# Nanobody mutations against UPF0235 protein GX455_09535 from Phycisphaerae

Target sequence: MIRSGSEQSDSPALLTVKVVPGSSRTQVAGKLGDMIKIKIAAPPEKGKANECLIDFLSETLGCRRHDIQLVRGQSQPVKQLQIAGLSLETIRQRLGLPNAD

Starting nanobody, numbered sequentially like the target: QVQLQQSGGGLVQAGGSLRLSCAASGRTLRYFVIGWFRQAPGKEREFVGGIDWDDGSTTYADSVRGRFTISRDDAKATVYLQMNSLKPEDTAVYYCATRPLGITSTSSSYFAIWGQGTQVTVSS

Backbone model:
Amino acid sequence: MIRSGSEQSDSPALLTVKVVPGSSRTQVAGKLGDMIKIKIAAPPEKGKANECLIDFLSETLGCRRHDIQLVRGQSQPVKQLQIAGLSLETIRQRLGLPNAD
Amino acid sequence: QVQLQQSGGGLVQAGGSLRLSCAASGRTLRYFVIGWFRQAPGKEREFVGGIDWDDGSTTYADSVRGRFTISRDDAKATVYLQMNSLKPEDTAVYYCATRPLGITSTSSSYFAIWGQGTQVTVSS
């Protein structure tokens, strides 16, 4: 689906996440409304948790780190990221939260 | 992007053994569970077993527990399915697939990236 006519526009997807830092493992913890809750295995120190989040998304989504930009919430638990080259539907599917609704 | 390349498989007599391989191309599997599924003719795809890449823990379907073993080789980014004491009812196309950590379901709908499949045929 992602490779066969999905939205590959120059409009990056806007992903809203709620980060729980200081966890034992980095993993998706579920949905919270339209947000995705993510546990982060890094201290709450803002530079470390943000770096870990971007690394997790890059690896899990299969995109490059520079395709991911943290655009809001650098020092807050709720963050917004722009992700180039992937639709929000594909992002949710790859995070194990298919948006079948 | 992770891509999965399968190898192994083939024809074996009942009681025999085979090892399937599932090699990932990409950087890391540390955020993934790698699962094995199989589909016999006329049947639905079923979960066989899985491995949490990070901590190495494994789970198995009841039908294969004690006979199949999942292992990994970190350096080769490869997961193995060792199948022992094979029975004709193990005949199927076997698939490896990945899902991210945090999901506990074994439903195939949670697995986004799939290998191409390999045929295993067990003759009596």
């Amino acid at each position: 689906m992602i490779r066969s006519g999905s939205e590959q526009s120059d409009s990056p997807a806007l992903l809203t996440v709620k980060v729980v830092p200081g966890s034992s493992r980095t993993q998706v913890a579920g949905k919270l409304g339209d947000m995705i809750k993510i546990k982060i295995a890094a201290p709450p120190e803002k530079g470390k948790a943000n770096e870990c989040l971007i690394d997790f998304l890059s690896e899990t989504l299969g995109c490059r780190r520079h395709d991911i930009q943290l655009v809001r919430g650098q020092s807050q638990p709720v963050k917004q990221l722009q992700i180039a080259g992937l639709s929000l539907e594909t992002i949710r599917q790859r995070l194990g939260l298919p948006n079948a609704d | 992007q992770v891509q999965l390349q399968q190898s192994g498989g083939g024809l074996v007599q009942a009681g025999g053994s085979l090892r399937l391989s599932c090699a990932a191309s990409g950087r890391t599997l540390r955020y993934f569970v790698i699962g094995w599924f199989r589909q016999a003719p006329g049947k639905e795809r079923e979960f066989v077993g899985g491995i949490d890449w990070d901590d190495g823990s494994t789970t198995y379907a009841d039908s294969v527990r004690g006979r199949f073993t999942i292992s990994r080789d970190d350096a080769k980014a490869t997961v193995y399915l060792q199948m022992n004491s094979l029975k004709p009812e193990d005949t199927a196309v076997y698939y490896c697939a990945t899902r991210p950590l945090g999901i506990t379901s074994t439903s195939s709908s949670y697995f986004a990236i799939w290998g191409q499949g390999t045929q295993v045929t067990v003759s009596s």

All structures and binding outcomes here are computed predictions, not measurements.

## Round 1: Y31F

Q: What does removing a hydroxyl from the binder's CDR1 do?

A: Y31F is predicted to weaken binding. Y31 lies against target T26, F56 and E59 and hydrogen-bonds to target D55. Phenylalanine cannot make that bond, a possible cause, though the variant cannot be placed reliably.

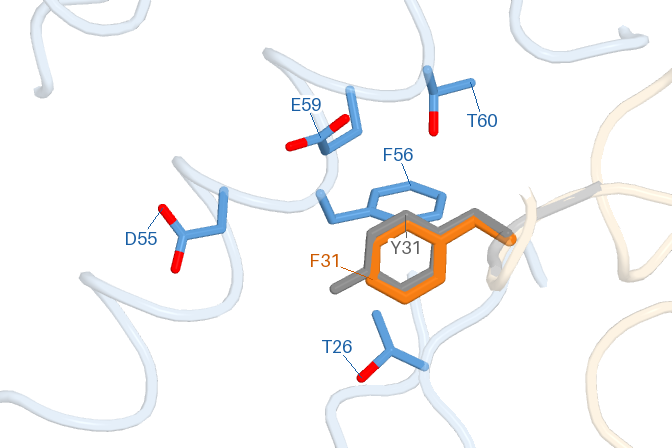
Y31F beside target T26, D55, F56 and E59, with the old side chain gray, the new one orange and target residues blue. Here and below, any dashes link polar atoms that lie close in one sampled model; some don't hold up in repeat predictions, and the text doesn't count them.

## Round 2: F32L and G102Y

Q: What if binder position 32 shrinks while 102 grows?

A: F32L with G102Y scores below the parent, still the starting design. F32 in CDR1 rests on target T60, while G102 in CDR3 only grazes target Q27 and V28. The variant's placement is uncertain, and neither mutation can be singled out.

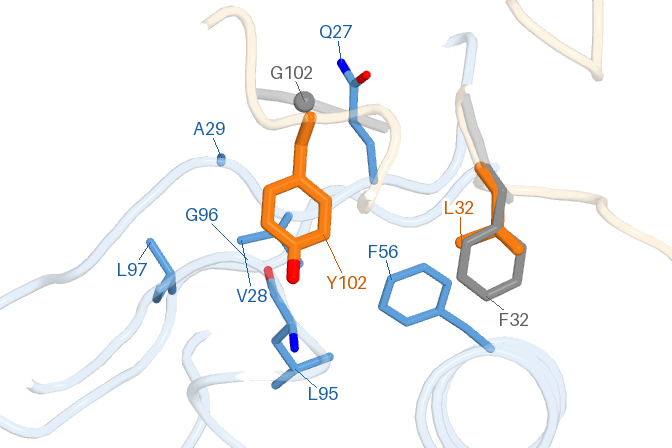
G102Y and F32L laid onto the parent's pose, near target Q27, V28, F56 and L95.

## Round 3: D52N

Q: How does an amide compare with an acid in CDR2?

A: With D52N, predicted binding is much weaker. Binder D52 forms a salt bridge with target loop residue R25. Asparagine has a similar shape but no charge, and yields no dependable pose, suggesting that the charge pair helps anchor the binder.

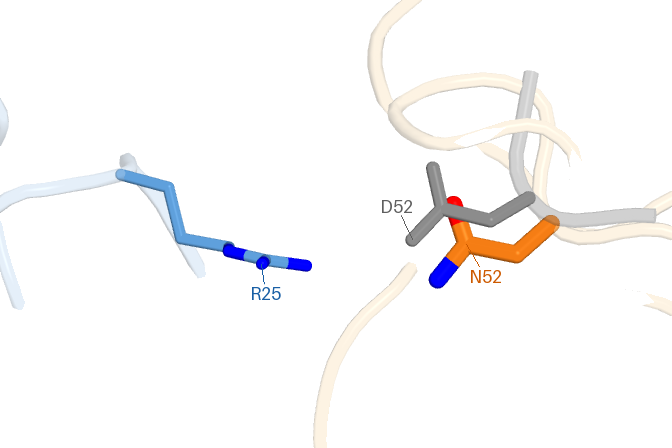
D52N beside target R25.

## Round 4: L101F and G102Y

Q: What do adjacent aromatic rings do in CDR3?

A: L101F with G102Y scores above the parent and replaces it. L101 and G102 only skim the target. Now F101 lies along target R25, T26 and Q27, while Y102 meets target Q27, V28, F56 and L95 and hydrogen-bonds to L95's backbone. The rings probably cover surface that the smaller residues leave bare.

Elsewhere, binder T28 gains a hydrogen bond to target E59. Binder R30 gains a salt bridge to E59 and bonds through its backbone to target R25, while binder D55 loses its salt bridge to R25.

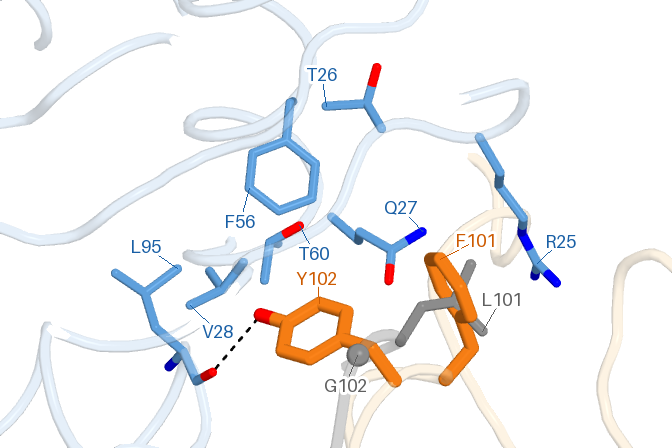
L101F and G102Y among target R25, T26, Q27, V28, F56 and L95.

## Round 5: Y110K

Q: How does lysine fare farther along CDR3?

A: Y110K is predicted to destabilize the complex. Y110 leans on target G96, whereas lysine finds no lasting partner. A flat ring may suit that exposed backbone better, even though binder R27 gains a hydrogen bond to target E59's backbone.

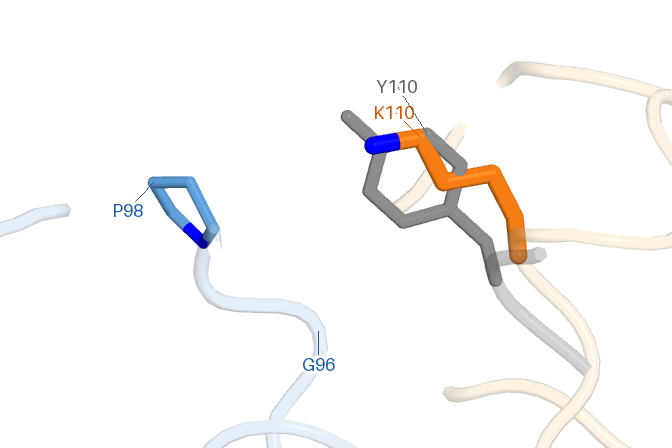
Y110K near target G96 and P98.

## Round 6: F32R and F101S

Q: What if polar residues replace these binder phenylalanines?

A: F32R with F101S scores far below the parent. F32 contacts target E59 and T60, and F101 covers target R25 to Q27. The model cannot place the variant with confidence. Lost nonpolar contact at either site could be responsible.

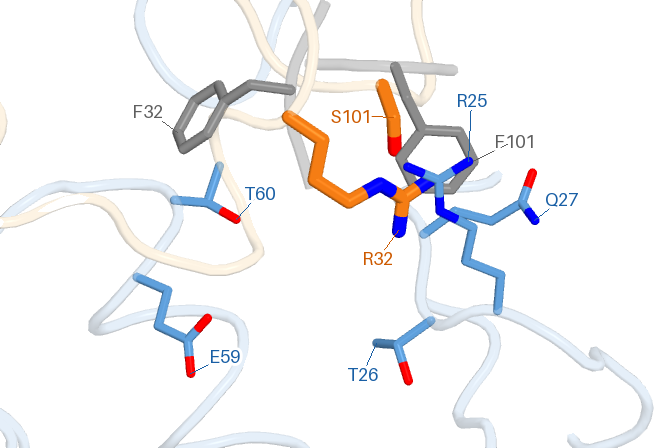
F32R and F101S laid onto the parent's pose, by target R25, T26, Q27, E59 and T60.

## Round 7: D52E and I103T

Q: What comes of a longer acid in CDR2 and a polar residue in CDR3?

A: The D52E, I103T variant is predicted to bind much more weakly. Binder E52 keeps the salt bridge to target R25, and T103 touches target G96 as I103 does. Binder F101 loses target T26, but the contacts hardly explain so large a drop.

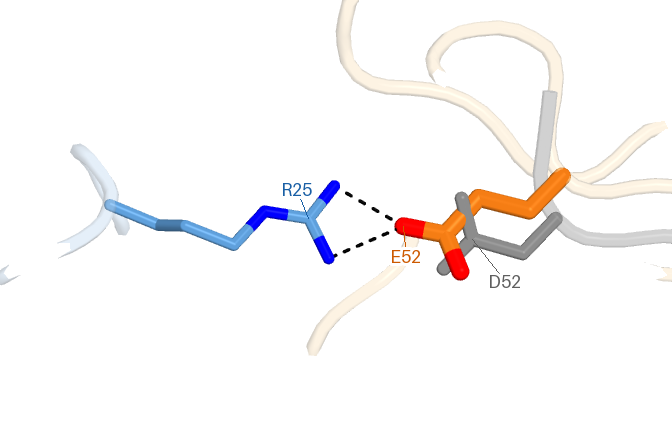
D52E beside target R25.

## Round 8: D52Q and I103L

Q: How do glutamine and leucine fare at those binder positions?

A: D52Q with I103L is predicted to weaken binding greatly. L103 keeps the contact with target G96, but Q52 gives up the salt bridge and merely brushes target R25. Binder D54's contact and R30's backbone bond with R25 also disappear. This fits a need for aspartate at 52, though I103L may contribute.

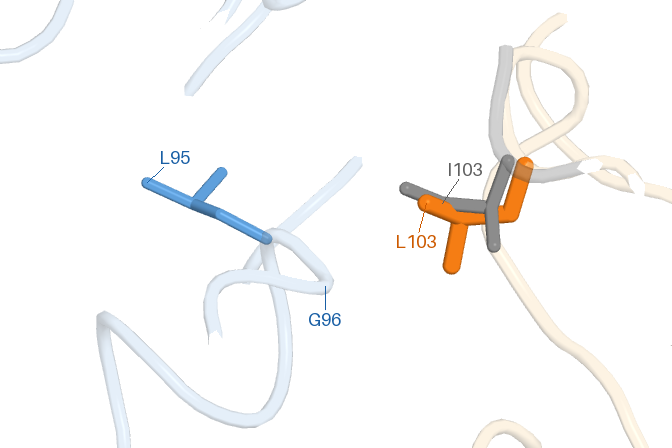
I103L near target L95 and G96.

## Round 9: Y31P and F101N

Q: What happens with proline in CDR1 and asparagine in CDR3?

A: Predicted binding is far weaker with Y31P and F101N. The binder gives up Y31's ring against target T26, F56 and E59, and F101's against target R25 to Q27. Proline may also distort the loop, but no trustworthy pose emerges to test that idea.

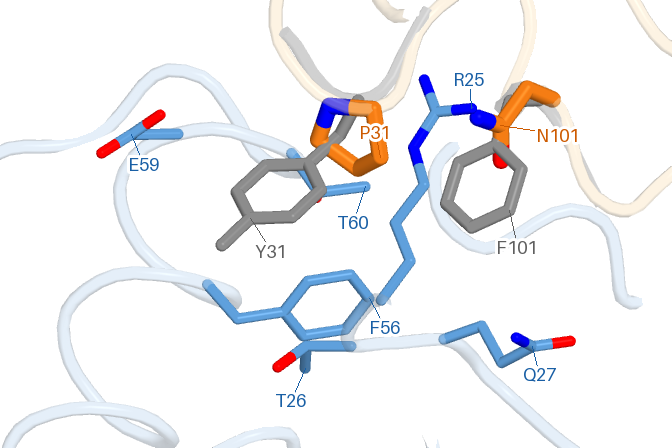
Y31P and F101N laid onto the parent's pose, near target R25, T26, Q27, F56 and E59.

## Round 10: T28R

Q: How does arginine in CDR1 fare facing the target's acidic helix?

A: T28R scores below the parent. Binder T28 hydrogen-bonds to target E59, whereas R28 touches E59 and forms a salt bridge with target D55. The binder shifts, making new contacts with target S24 and R25, but its R30 loses the bridge to E59 and its Y31 leaves target F56 and E59. Those losses apparently outweigh the gains.

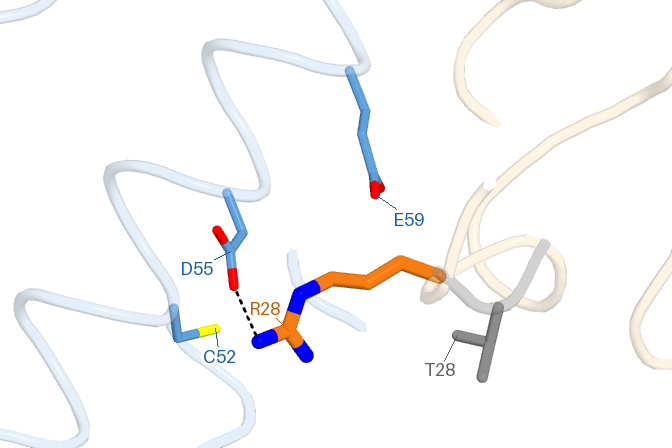
T28R near target C52, D55 and E59, with the old binder laid onto the new pose.

## Round 11: T28Y and Y102F

Q: What if CDR1 gains a tyrosine while CDR3 loses a hydroxyl?

A: T28Y with Y102F is predicted to destabilize the complex substantially. Binder Y28 hydrogen-bonds to target D55 instead of E59. The pose shifts, again costing binder R30 and Y31 their hold on E59. Binder F102 still meets target Q27, V28 and F56 but loses L95 and its backbone bond. Either change could matter.

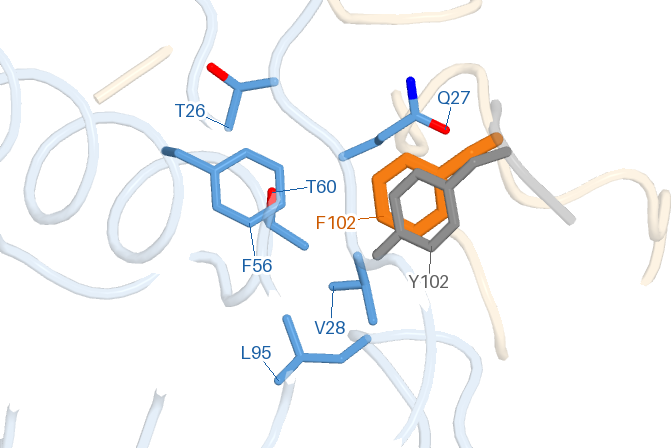
Y102F among target Q27, V28, F56 and L95.

## Round 12: D54Q

Q: What does a neutral amide do at this CDR2 position?

A: D54Q is predicted to strengthen binding and is carried forward. In the parent, binder D54 touches target R25 without a salt bridge. Glutamine keeps the contact and adds a hydrogen bond, perhaps through its longer reach, while binder D52 supplies the negative charge.

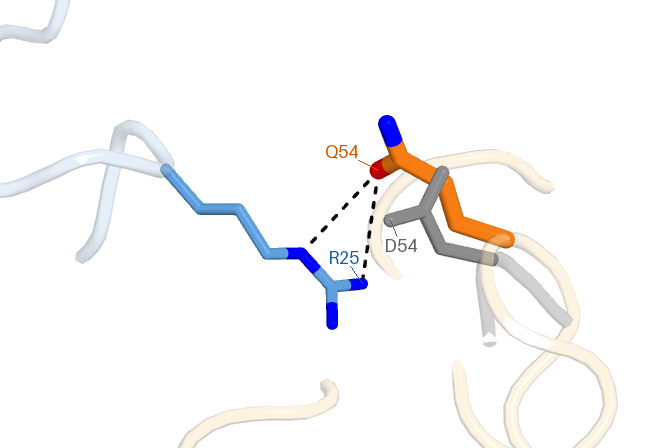
D54Q beside target R25.

## Round 13: F32L and F101Y

Q: How does leucine in CDR1 combine with an added hydroxyl in CDR3?

A: The F32L, F101Y variant is predicted to bind more tightly and becomes the parent. Binder L32 keeps F32's contact with target T60. Y101 still rests against target R25 and Q27, adding hydrogen bonds to Q27 and the backbones of R25 and T26. As the pose shifts, binder R30 gains a salt bridge to target D55, and the backbones of binder R30 and Y31 bond to target E59.

These polar contacts plausibly explain the gain, though neither mutation is isolated. F32L also appears in round 2, so its effect may depend on its neighbors.

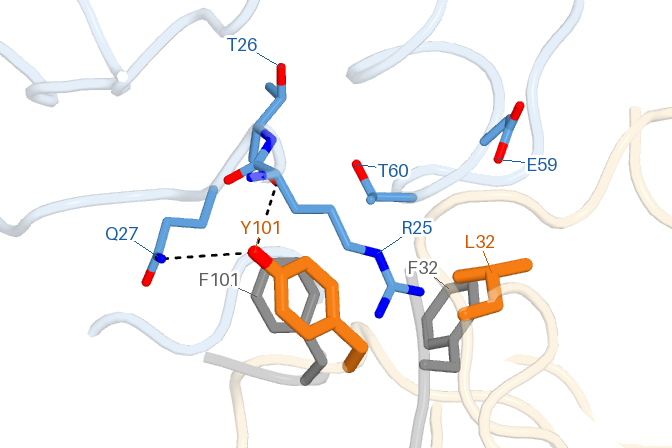
F32L and F101Y by target R25, T26, Q27, E59 and T60.

## Round 14: R30Y and P100K

Q: What if CDR1 loses a positive charge and CDR3 gains one?

A: R30Y with P100K scores far below the parent. Binder R30 pairs with target D55 and E59, and P100 sits against target T60. Tyrosine cannot form salt bridges, and lysine lacks proline's rigidity. Either could hurt, but the pose is too uncertain to tell.

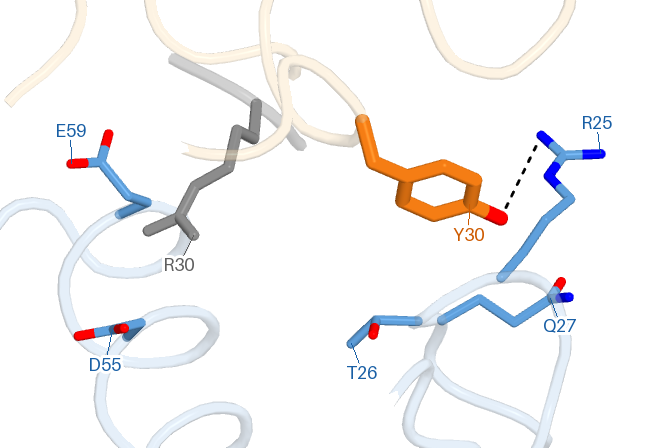
R30Y near target R25, D55 and E59.

## Round 15: L32Y and Q54E

Q: How do tyrosine in CDR1 and glutamate in CDR2 fare together?

A: L32Y with Q54E makes predicted binding much weaker. Binder Y32 stays on target T60 and adds hydrogen bonds to the backbones of E59 and T60. Binder E54 touches target R25 but loses Q54's hydrogen bond and forms no salt bridge. The pose moves, undoing the bonds that binder R30 and Y31 gain in round 13, a likely cost.

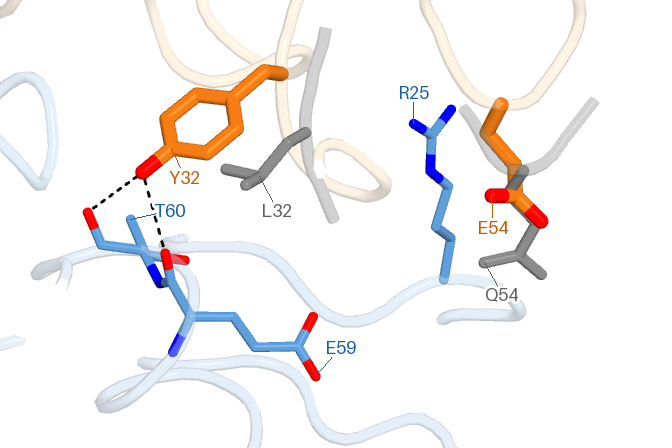
L32Y and Q54E near target R25, E59 and T60.

## Round 16: Y101R

Q: What does arginine do in place of this CDR3 tyrosine?

A: Y101R is predicted to destabilize the complex greatly. Y101's hydrogen bonds to target R25, T26 and Q27 give way to a positive charge close to R25, which probably repels it. Binder R30 and Y31 also lose their backbone bonds to the target.

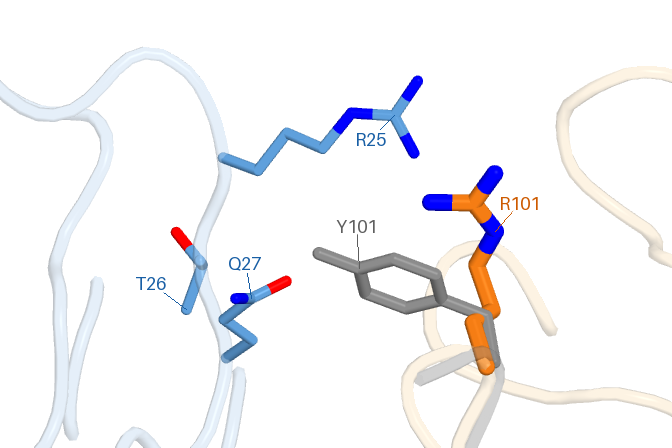
Y101R beside target R25, T26 and Q27.

## Round 17: L29F

Q: What does a bulkier residue do at this CDR1 position?

A: L29F scores about level with the parent, which is retained. Both side chains only graze target E59. New hydrogen bonds from binder V2 and R27 to the backbones of target G62 and S58, respectively, bring no clear benefit.

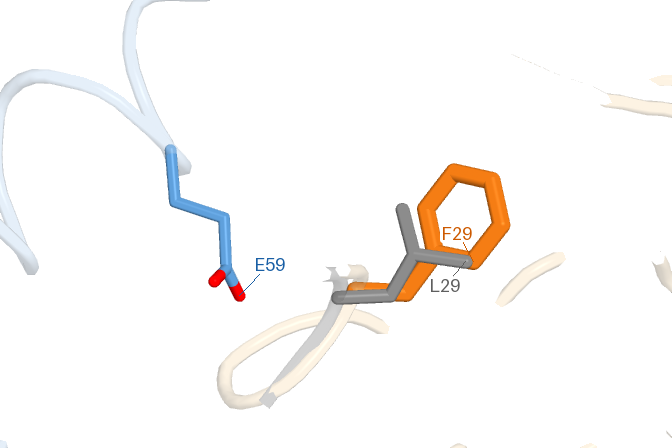
L29F near target E59.

## The resulting design

The best design, from round 13, carries F32L, D54Q, L101Y and G102Y. It scores far above the start, with a confidently predicted interface.

Final sequence: QVQLQQSGGGLVQAGGSLRLSCAASGRTLRYLVIGWFRQAPGKEREFVGGIDWQDGSTTYADSVRGRFTISRDDAKATVYLQMNSLKPEDTAVYYCATRPYYITSTSSSYFAIWGQGTQVTVSS

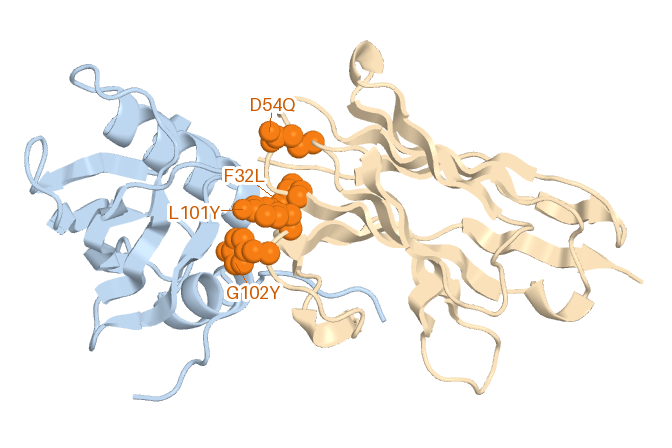
The final complex, with the target pale blue, the binder pale orange and side chains that differ from the start as orange spheres.

## What this target wants from a binder

Around target R25, the predictions favor aspartate at binder position 52 and a neutral hydrogen-bonding glutamine at 54. In CDR3 they favor tyrosines: Y101 bonding along target R25 to Q27, and Y102 covering V28 and F56 while bonding to L95's backbone.

Against the target's acidic helix, they favor a small polar T28, a positive R30 and an aromatic Y31 on the binder, with nonpolar L32 and P100 against target T60.

They disfavor neutralizing binder D52, putting positive charge at 101 or 110, and enlarging 28. Variants with small polar residues at 101 also score poorly, though always alongside another mutation. A new bond is not favored when it comes at the expense of CDR1's hold on target E59.